User: Which surface of the target does this binder cover? The target is a DUF6924 domain-containing protein from Micromonospora zhanjiangensis, and the binder is a 77-residue minibinder.

Target: MTSQPVTYGAPILRTDFSADSAWAALCAAVAGAADDGEGPDCVSDPEYDGLTVEELVAVGRDDRDCAYAFVADRRTMTDPELSVLVVDLDREPGRTFRAVPSLLIAIDGNLSSSGVDFHRYAESIDADGVLRVLR

Starting binder: MSVAEKLLLLWARSLERFFEKLIERAEGEIKEELETALEEFREIIRRFRNGELTLEEAQDHKGVYMRRAKELQKRMQ

A model of the two together, with the target as the first chain:
Amino acid sequence: MTSQPVTYGAPILRTDFSADSAWAALCAAVAGAADDGEGPDCVSDPEYDGLTVEELVAVGRDDRDCAYAFVADRRTMTDPELSVLVVDLDREPGRTFRAVPSLLIAIDGNLSSSGVDFHRYAESIDADGVLRVLR
Amino acid sequence: MSVAEKLLLLWARSLERFFEKLIERAEGEIKEELETALEEFREIIRRFRNGELTLEEAQDHKGVYMRRAKELQKRMQ
Repeated sequence: MTSQPVTYGAPILRTDFSADSAWAALCAAVAGAADDGEGPDCVSDPEYDGLTVEELVAVGRDDRDCAYAFVADRRTMTDPELSVLVVDLDREPGRTFRAVPSLLIAIDGNLSSSGVDFHRYAESIDADGVLRVLR
Repeated sequence: MSVAEKLLLLWARSLERFFEKLIERAEGEIKEELETALEEFREIIRRFRNGELTLEEAQDHKGVYMRRAKELQKRMQ
């Protein structure tokens, strides 16, 4: 099966552990959007509970090949749409936008291949800060 | 373990997954080179977990293997 090119993608990092059912729903939504079941790796390790964007950025500067990350934080866990934080680690470290789960595979593919610059997504969000549609 | 060390292992997991995807699609000499590189990278991570490498050393090695994977990927095309 070769429906998508192989990319070096970012994980979806869980940083809030207050709602296991929301986490499970997020992972199911991401997996369901994948043609071959191949999507961003859902990482749920309690050691990352409460990790902040600032901490992630500080460490990410030491590994310049890690250009972005997906973060499932408290807002993700309480949002009916399960919006996931997308964090720039390269061009504008710490810049963020939120995206609904159905878009994460496409965003991952486009960012990892440098097909779309991070700021293009960050500038395309809806008024409430959430990206719901790609063009 | 520090936040930085935990994140190094997170990114290492991502790189291992990238290697595995490439290996699944690769053939011949390129596949063998990818398999060897992955084995070497896993040994780097094992050494880091055992305290045999500093964080900076592990990060430097990860960068080397990331570039190697991307170079091999280009040869697959």

Model: The binder's first helix lies across the target's N-terminal loop (V6 to Y8) and a largely hydrophobic patch including P11, V43, Y48, L56 and C66. Acidic target residues such as E38, D41 and E47 line the edges, and the binder's third helix reaches D63 and D65. None of these binders has been made or assayed, so every structure and binding effect is a prediction.

User: In the first helix, binder L7 rests against target Y48, L51, L56 and V59. What happens to binding if we go with L7W?

Model: Predicted binding gets weaker. Tryptophan reaches target C66 and L89 but no longer nestles against Y48 and L51. Neighbouring binder contacts rearrange, suggesting the ring is too bulky here.

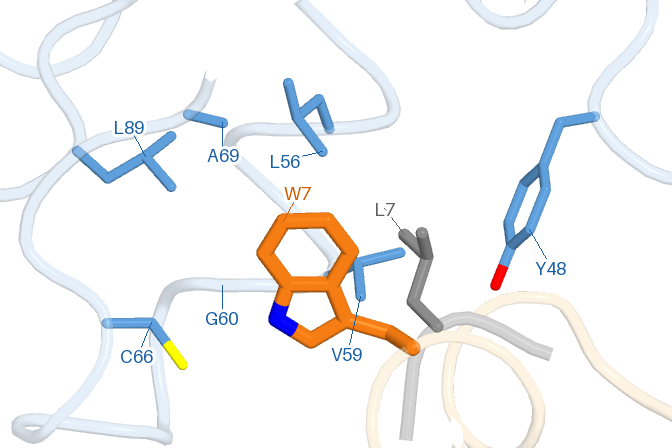
L7W near target Y48, L56, V59 and C66, with the old side chain gray, the new one orange and target residues blue. Throughout, dashed lines are the polar contacts of just the one model drawn; the description keeps to bonds found in a majority of the models.

User: Further along, binder R17 lies against target D41. How does binding shift, if at all, with R17S?

Model: It shifts downward in the prediction. Serine makes no lasting contact, probably being too short to reach this acidic edge.

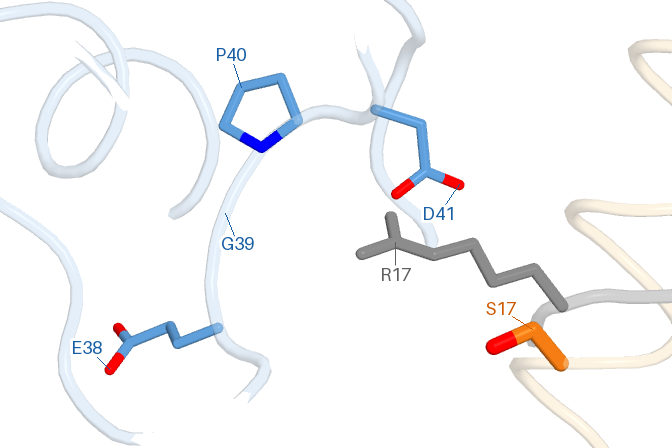
R17S beside target G39, P40 and D41.

User: Binder V3 grazes target L51 and E55, and binder L15 touches target Y8. Is binding diminished with V3I and L15Y together?

Model: Yes, predicted binding is diminished. Isoleucine meets target Y48 and tyrosine stays on Y8, while binder L7 loses target L56. New polar contacts form elsewhere, so the cause is unclear, and neither mutation can be blamed individually.

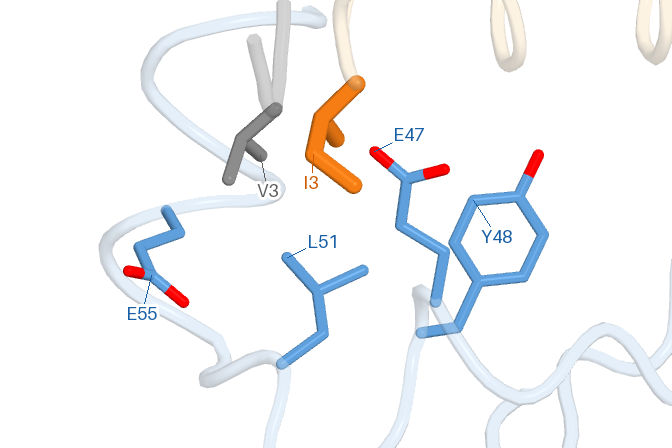
V3I near target Y48, L51 and E55.

User: Binder K21 touches target V6 and forms a salt bridge with E38. Is binding preserved in the K21A mutant?

Model: No, it is predicted to be reduced. Alanine retains target V6 but cannot pair with E38, which likely accounts for the drop.

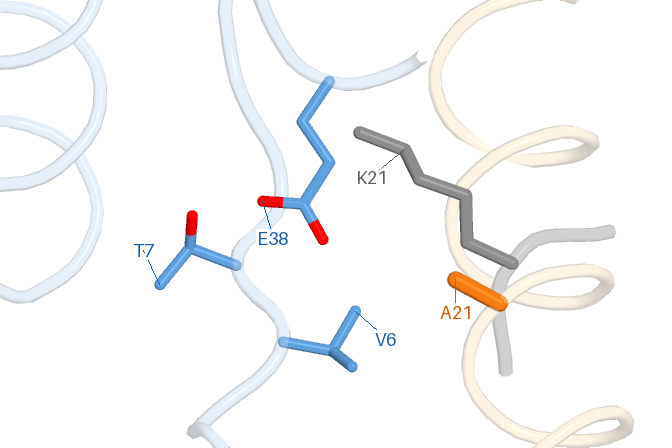
K21A beside target V6, T7 and E38.

User: Midway along the first helix, binder S14 touches target Y8. If S14Q were made, would binding suffer?

Model: No, predicted binding actually improves. Glutamine keeps target Y8, reaches P11 and hydrogen-bonds to D41. Its length seems to span the gap while its amide suits the aspartate. This mutant becomes the parent sequence.

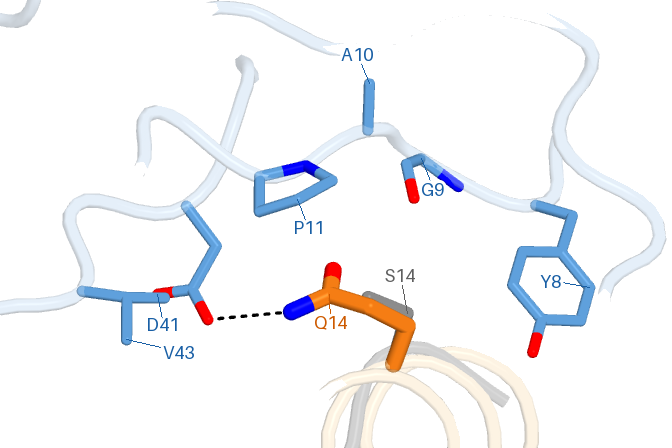
S14Q among target Y8, P11 and D41.

User: Binder L10 sits among target P11, L13, V43 and Y48, and third-helix M66 touches target Y8, R64 and D65. What happens with L10M plus M66H?

Model: Predicted binding gets much weaker. Methionine at 10 loses target L13 and Y48, while histidine loses R64 but hydrogen-bonds to D65. Branched leucine may fill its pocket better, though the two effects cannot be separated.

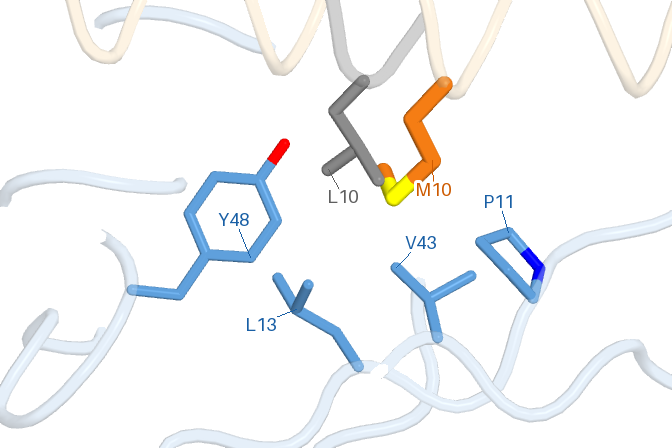
L10M among target P11, L13, V43 and Y48.

User: In this parent sequence, binder R17 touches target D41 and hydrogen-bonds to the G39 backbone. How does R17K shift binding?

Model: The predicted shift is downward. Lysine forms a salt bridge with target D41, but the G39 bond goes, as does binder R13's bridge to D41. Since serine also falls short, arginine's reach and broad hydrogen-bonding head probably matter beyond its charge.

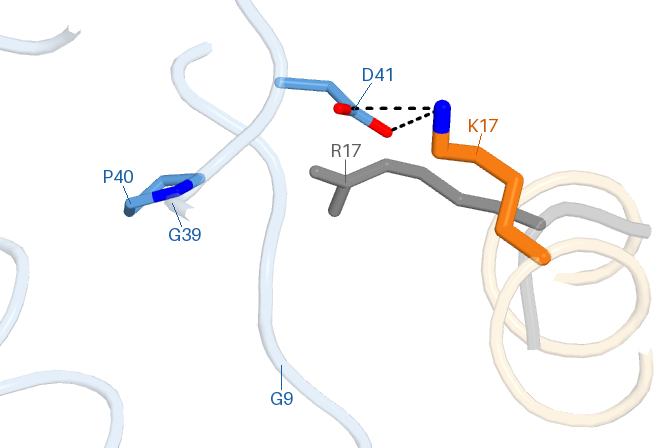
R17K near target G39 and D41.

User: Binder W11 contacts target P11, R64, C66 and L89, with a backbone hydrogen bond to Y8. Is binding diminished by W11F?

Model: Yes, the prediction has it diminished. Phenylalanine keeps only target P11 and C66, so the smaller ring apparently underfills the site.

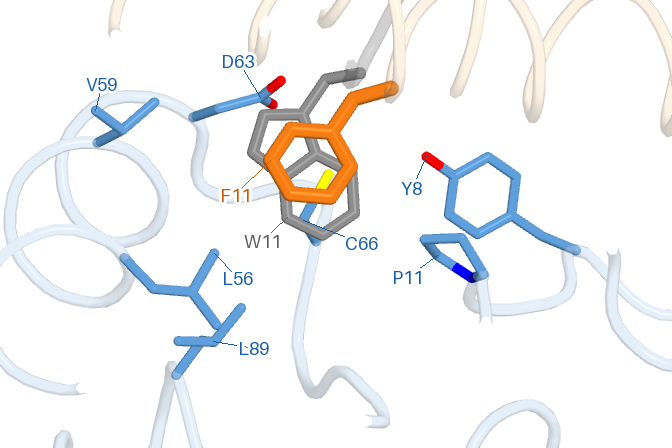
W11F near target P11, C66 and L89.

User: Binder A4 skims target V59, and binder F18 lies on target V6, T7 and Y8. Is binding preserved with A4F and F18W?

Model: No, modelled binding is reduced. Phenylalanine at 4 settles against target V59, but tryptophan loses V6, and binder L7 leaves target L56. Either larger ring could be unsettling the helix.

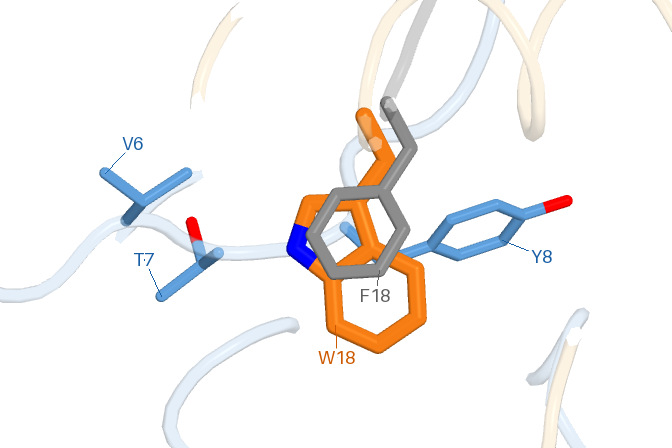
F18W beside target V6, T7 and Y8.

User: If A4G were made instead, would binding suffer from losing that light touch on target V59?

Model: No, it is expected to hold steady. Glycine has no persistent contact, suggesting alanine's methyl contributes little. The parent sequence stays the same.

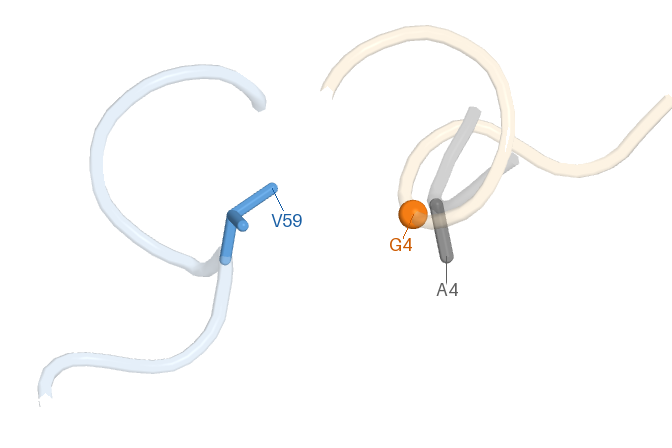
A4G near target V59.

User: Late in the first helix, binder L22 and R25 both lean on target V6. What happens if we go with L22N and R25H?

Model: Predicted binding improves. Both new residues only brush target V6, with histidine also near S3. These lighter contacts don't explain the gain, and neither mutation is tested alone. Both enter the parent sequence.

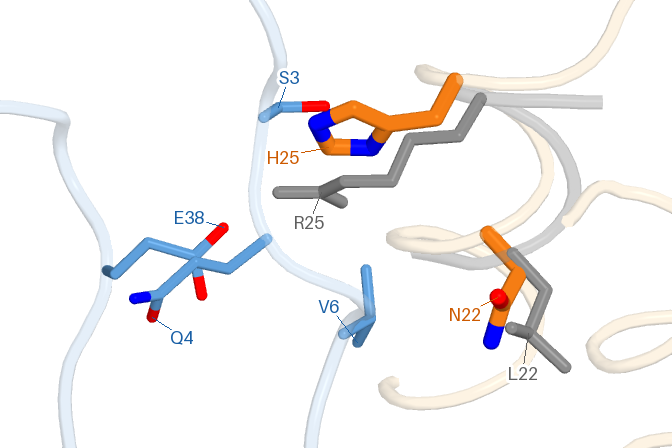
R25H and L22N near target S3, V6 and E38.

User: In the third helix, binder Q73 hydrogen-bonds to the backbone of target V6. Does Q73N shift binding?

Model: It shifts upward in the prediction. Asparagine gives up that bond and just grazes target P5 and V6. Elsewhere, binder L8 gains target D63, binder R13 bonds to the target C42 backbone, and binder K70 meets target D65. The shorter side chain may let the binder settle differently. Q73N joins the parent sequence.

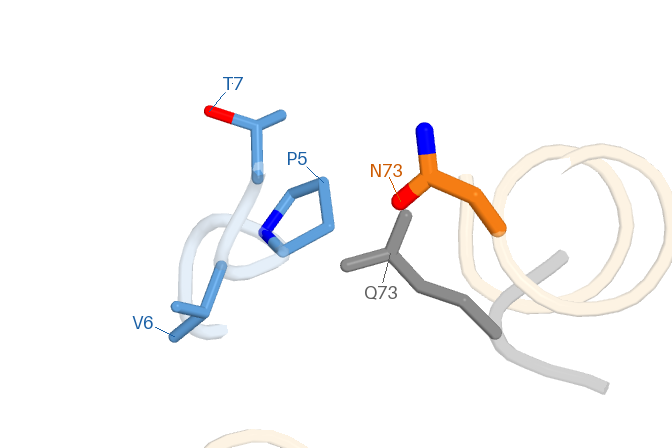
Q73N beside target P5, V6 and T7.

User: Binder W11 now touches target P11, D63, R64, C66 and L89. Is binding diminished by W11F in this background?

Model: Yes, predicted binding is greatly diminished. Phenylalanine again retains only target P11 and C66, and this time the binder moves on the target. The full indole seems to anchor it.

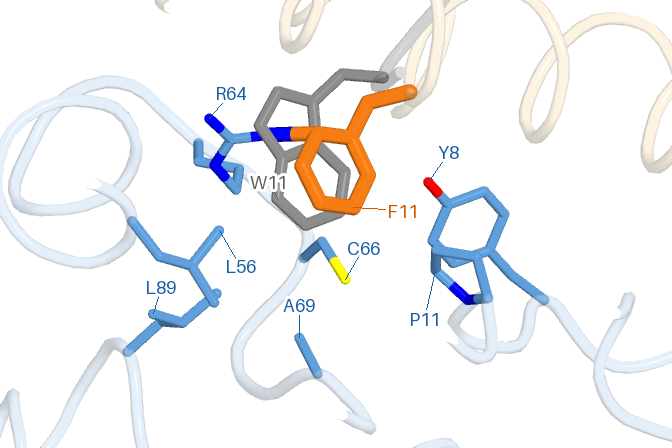
W11F near target P11, R64, C66 and L89.

User: Early in the first helix, binder K6 lies along target E47 and Y48 and hydrogen-bonds to the E47 backbone. Is binding preserved with K6Y?

Model: No, it is predicted to fall sharply. Tyrosine still touches both residues but loses the E47 bond, and binder R13 and F18 lose contacts too. A flexible, positive side chain probably suits this acidic rim better.

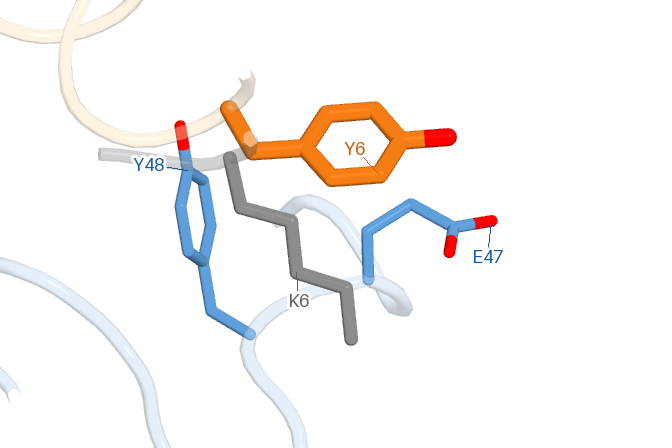
K6Y beside target E47 and Y48.

User: Binder Q14 touches target P11 and hydrogen-bonds to D41. If it were reverted with Q14S, would binding suffer?

Model: Yes, predicted binding suffers badly. Serine touches target Y8 but reaches neither P11 nor D41, supporting the idea that glutamine's length matters.

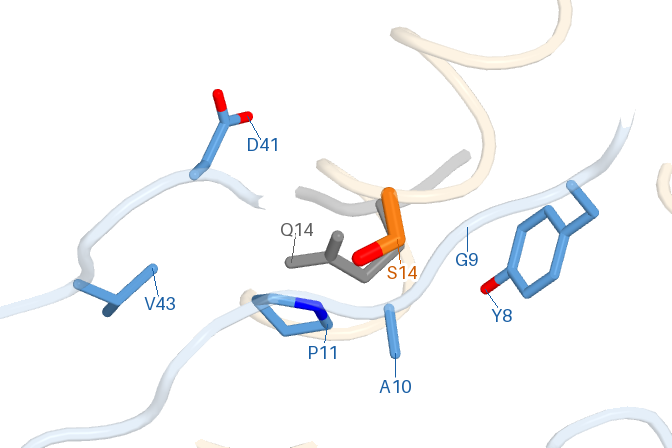
Q14S among target Y8, P11 and D41.

User: Binder R13 forms a salt bridge with target D41, bonds to the C42 backbone and touches V43. What happens with R13K?

Model: Modelled binding gets far weaker. Lysine holds none of these contacts, and binder Q14 loses its bond to target D41. Arginine's guanidinium can engage carboxylate and backbone together, which lysine apparently cannot manage here.

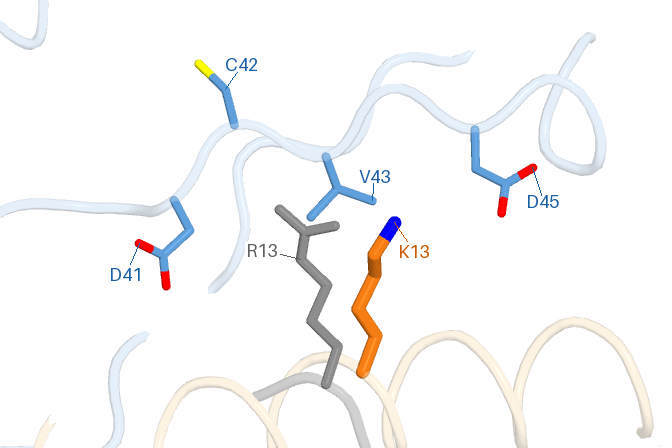
R13K near target D41, C42 and V43.

User: Binder F18 still covers target V6, T7 and Y8. How does F18Q shift binding?

Model: It shifts steeply downward in the prediction. Glutamine keeps target V6 and T7 and bonds to the Y8 backbone, but that seems a poor trade for a ring lying against Y8.

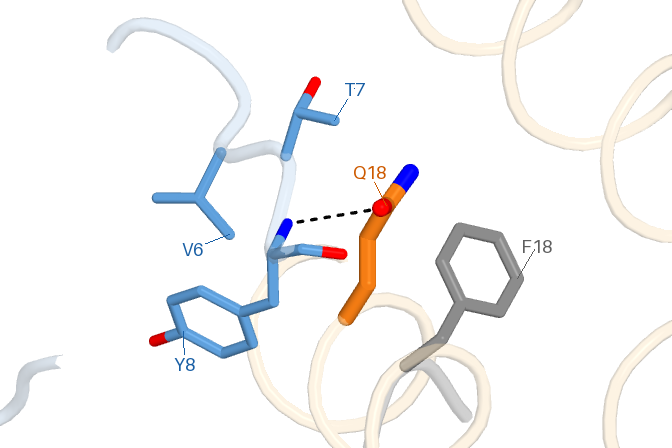
F18Q beside target V6, T7 and Y8.

User: Back at binder Q14, with its contacts to target P11 and D41, is binding diminished by Q14M?

Model: Yes, predicted binding is diminished, though less than with serine. Methionine touches target Y8, P11 and D41 without the hydrogen bond, and binder R13 loses its salt bridge. Length seems to supply part of glutamine's advantage and the amide the rest.

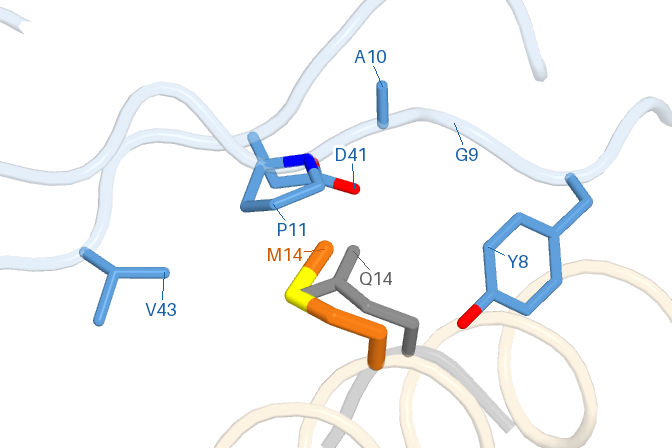
Q14M among target Y8, P11 and D41.

User: At the binder's N-terminus, M1 makes only glancing contact with target E47. Is binding preserved with M1Y?

Model: No, computed binding is reduced. Tyrosine is just as marginal on target E47, so local contacts offer no explanation, although binder L8 and W11 both lose target D63.

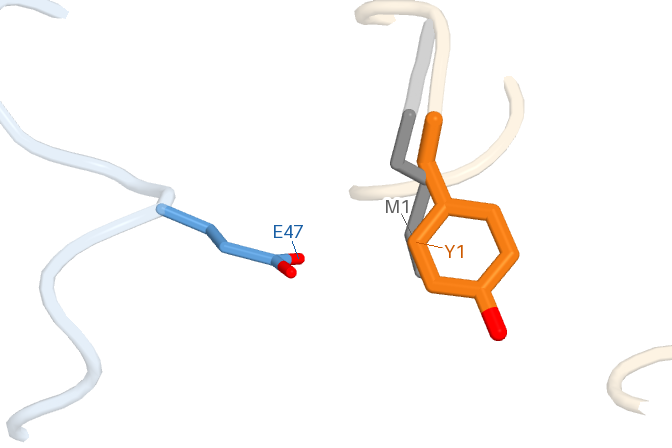
M1Y near target E47.

User: Which design comes out best, and what does this target want from a binder?

Model: The best carries S14Q, L22N, R25H and Q73N, and is predicted to bind far better than the start, with a confidently modelled interface.

Final binder: MSVAEKLLLLWARQLERFFEKNIEHAEGEIKEELETALEEFREIIRRFRNGELTLEEAQDHKGVYMRRAKELNKRMQ

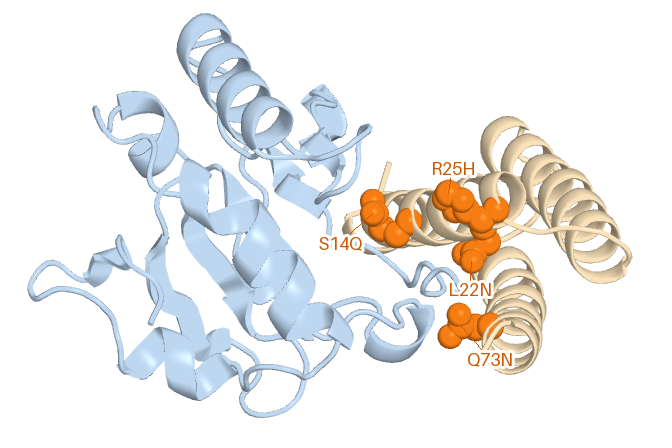
The final complex, with the target pale blue, the binder pale orange and side chains that differ from the start as orange spheres.

The predictions favor a first helix with closely fitted hydrophobic residues: leucine at 7 against target L56 and V59, tryptophan at 11 reaching target C66 and L89, and phenylalanine at 18 on the target's N-terminal loop. Leucine at 10 probably belongs with them, though it is only changed as part of a pair.

Along the acidic edge, they favor long hydrogen-bonding side chains: arginine at 13 and 17 and glutamine at 14 around target D41, lysine at 6 by target E47, and lysine over alanine at 21. Near target V6, they prefer asparagine at 73 and the pairing of asparagine at 22 with histidine at 25, while position 4 tolerates glycine.

They disfavor lysine in place of either arginine around target D41, smaller side chains at 11, 14 or 18, and bulky aromatics at 1, 6 or 7.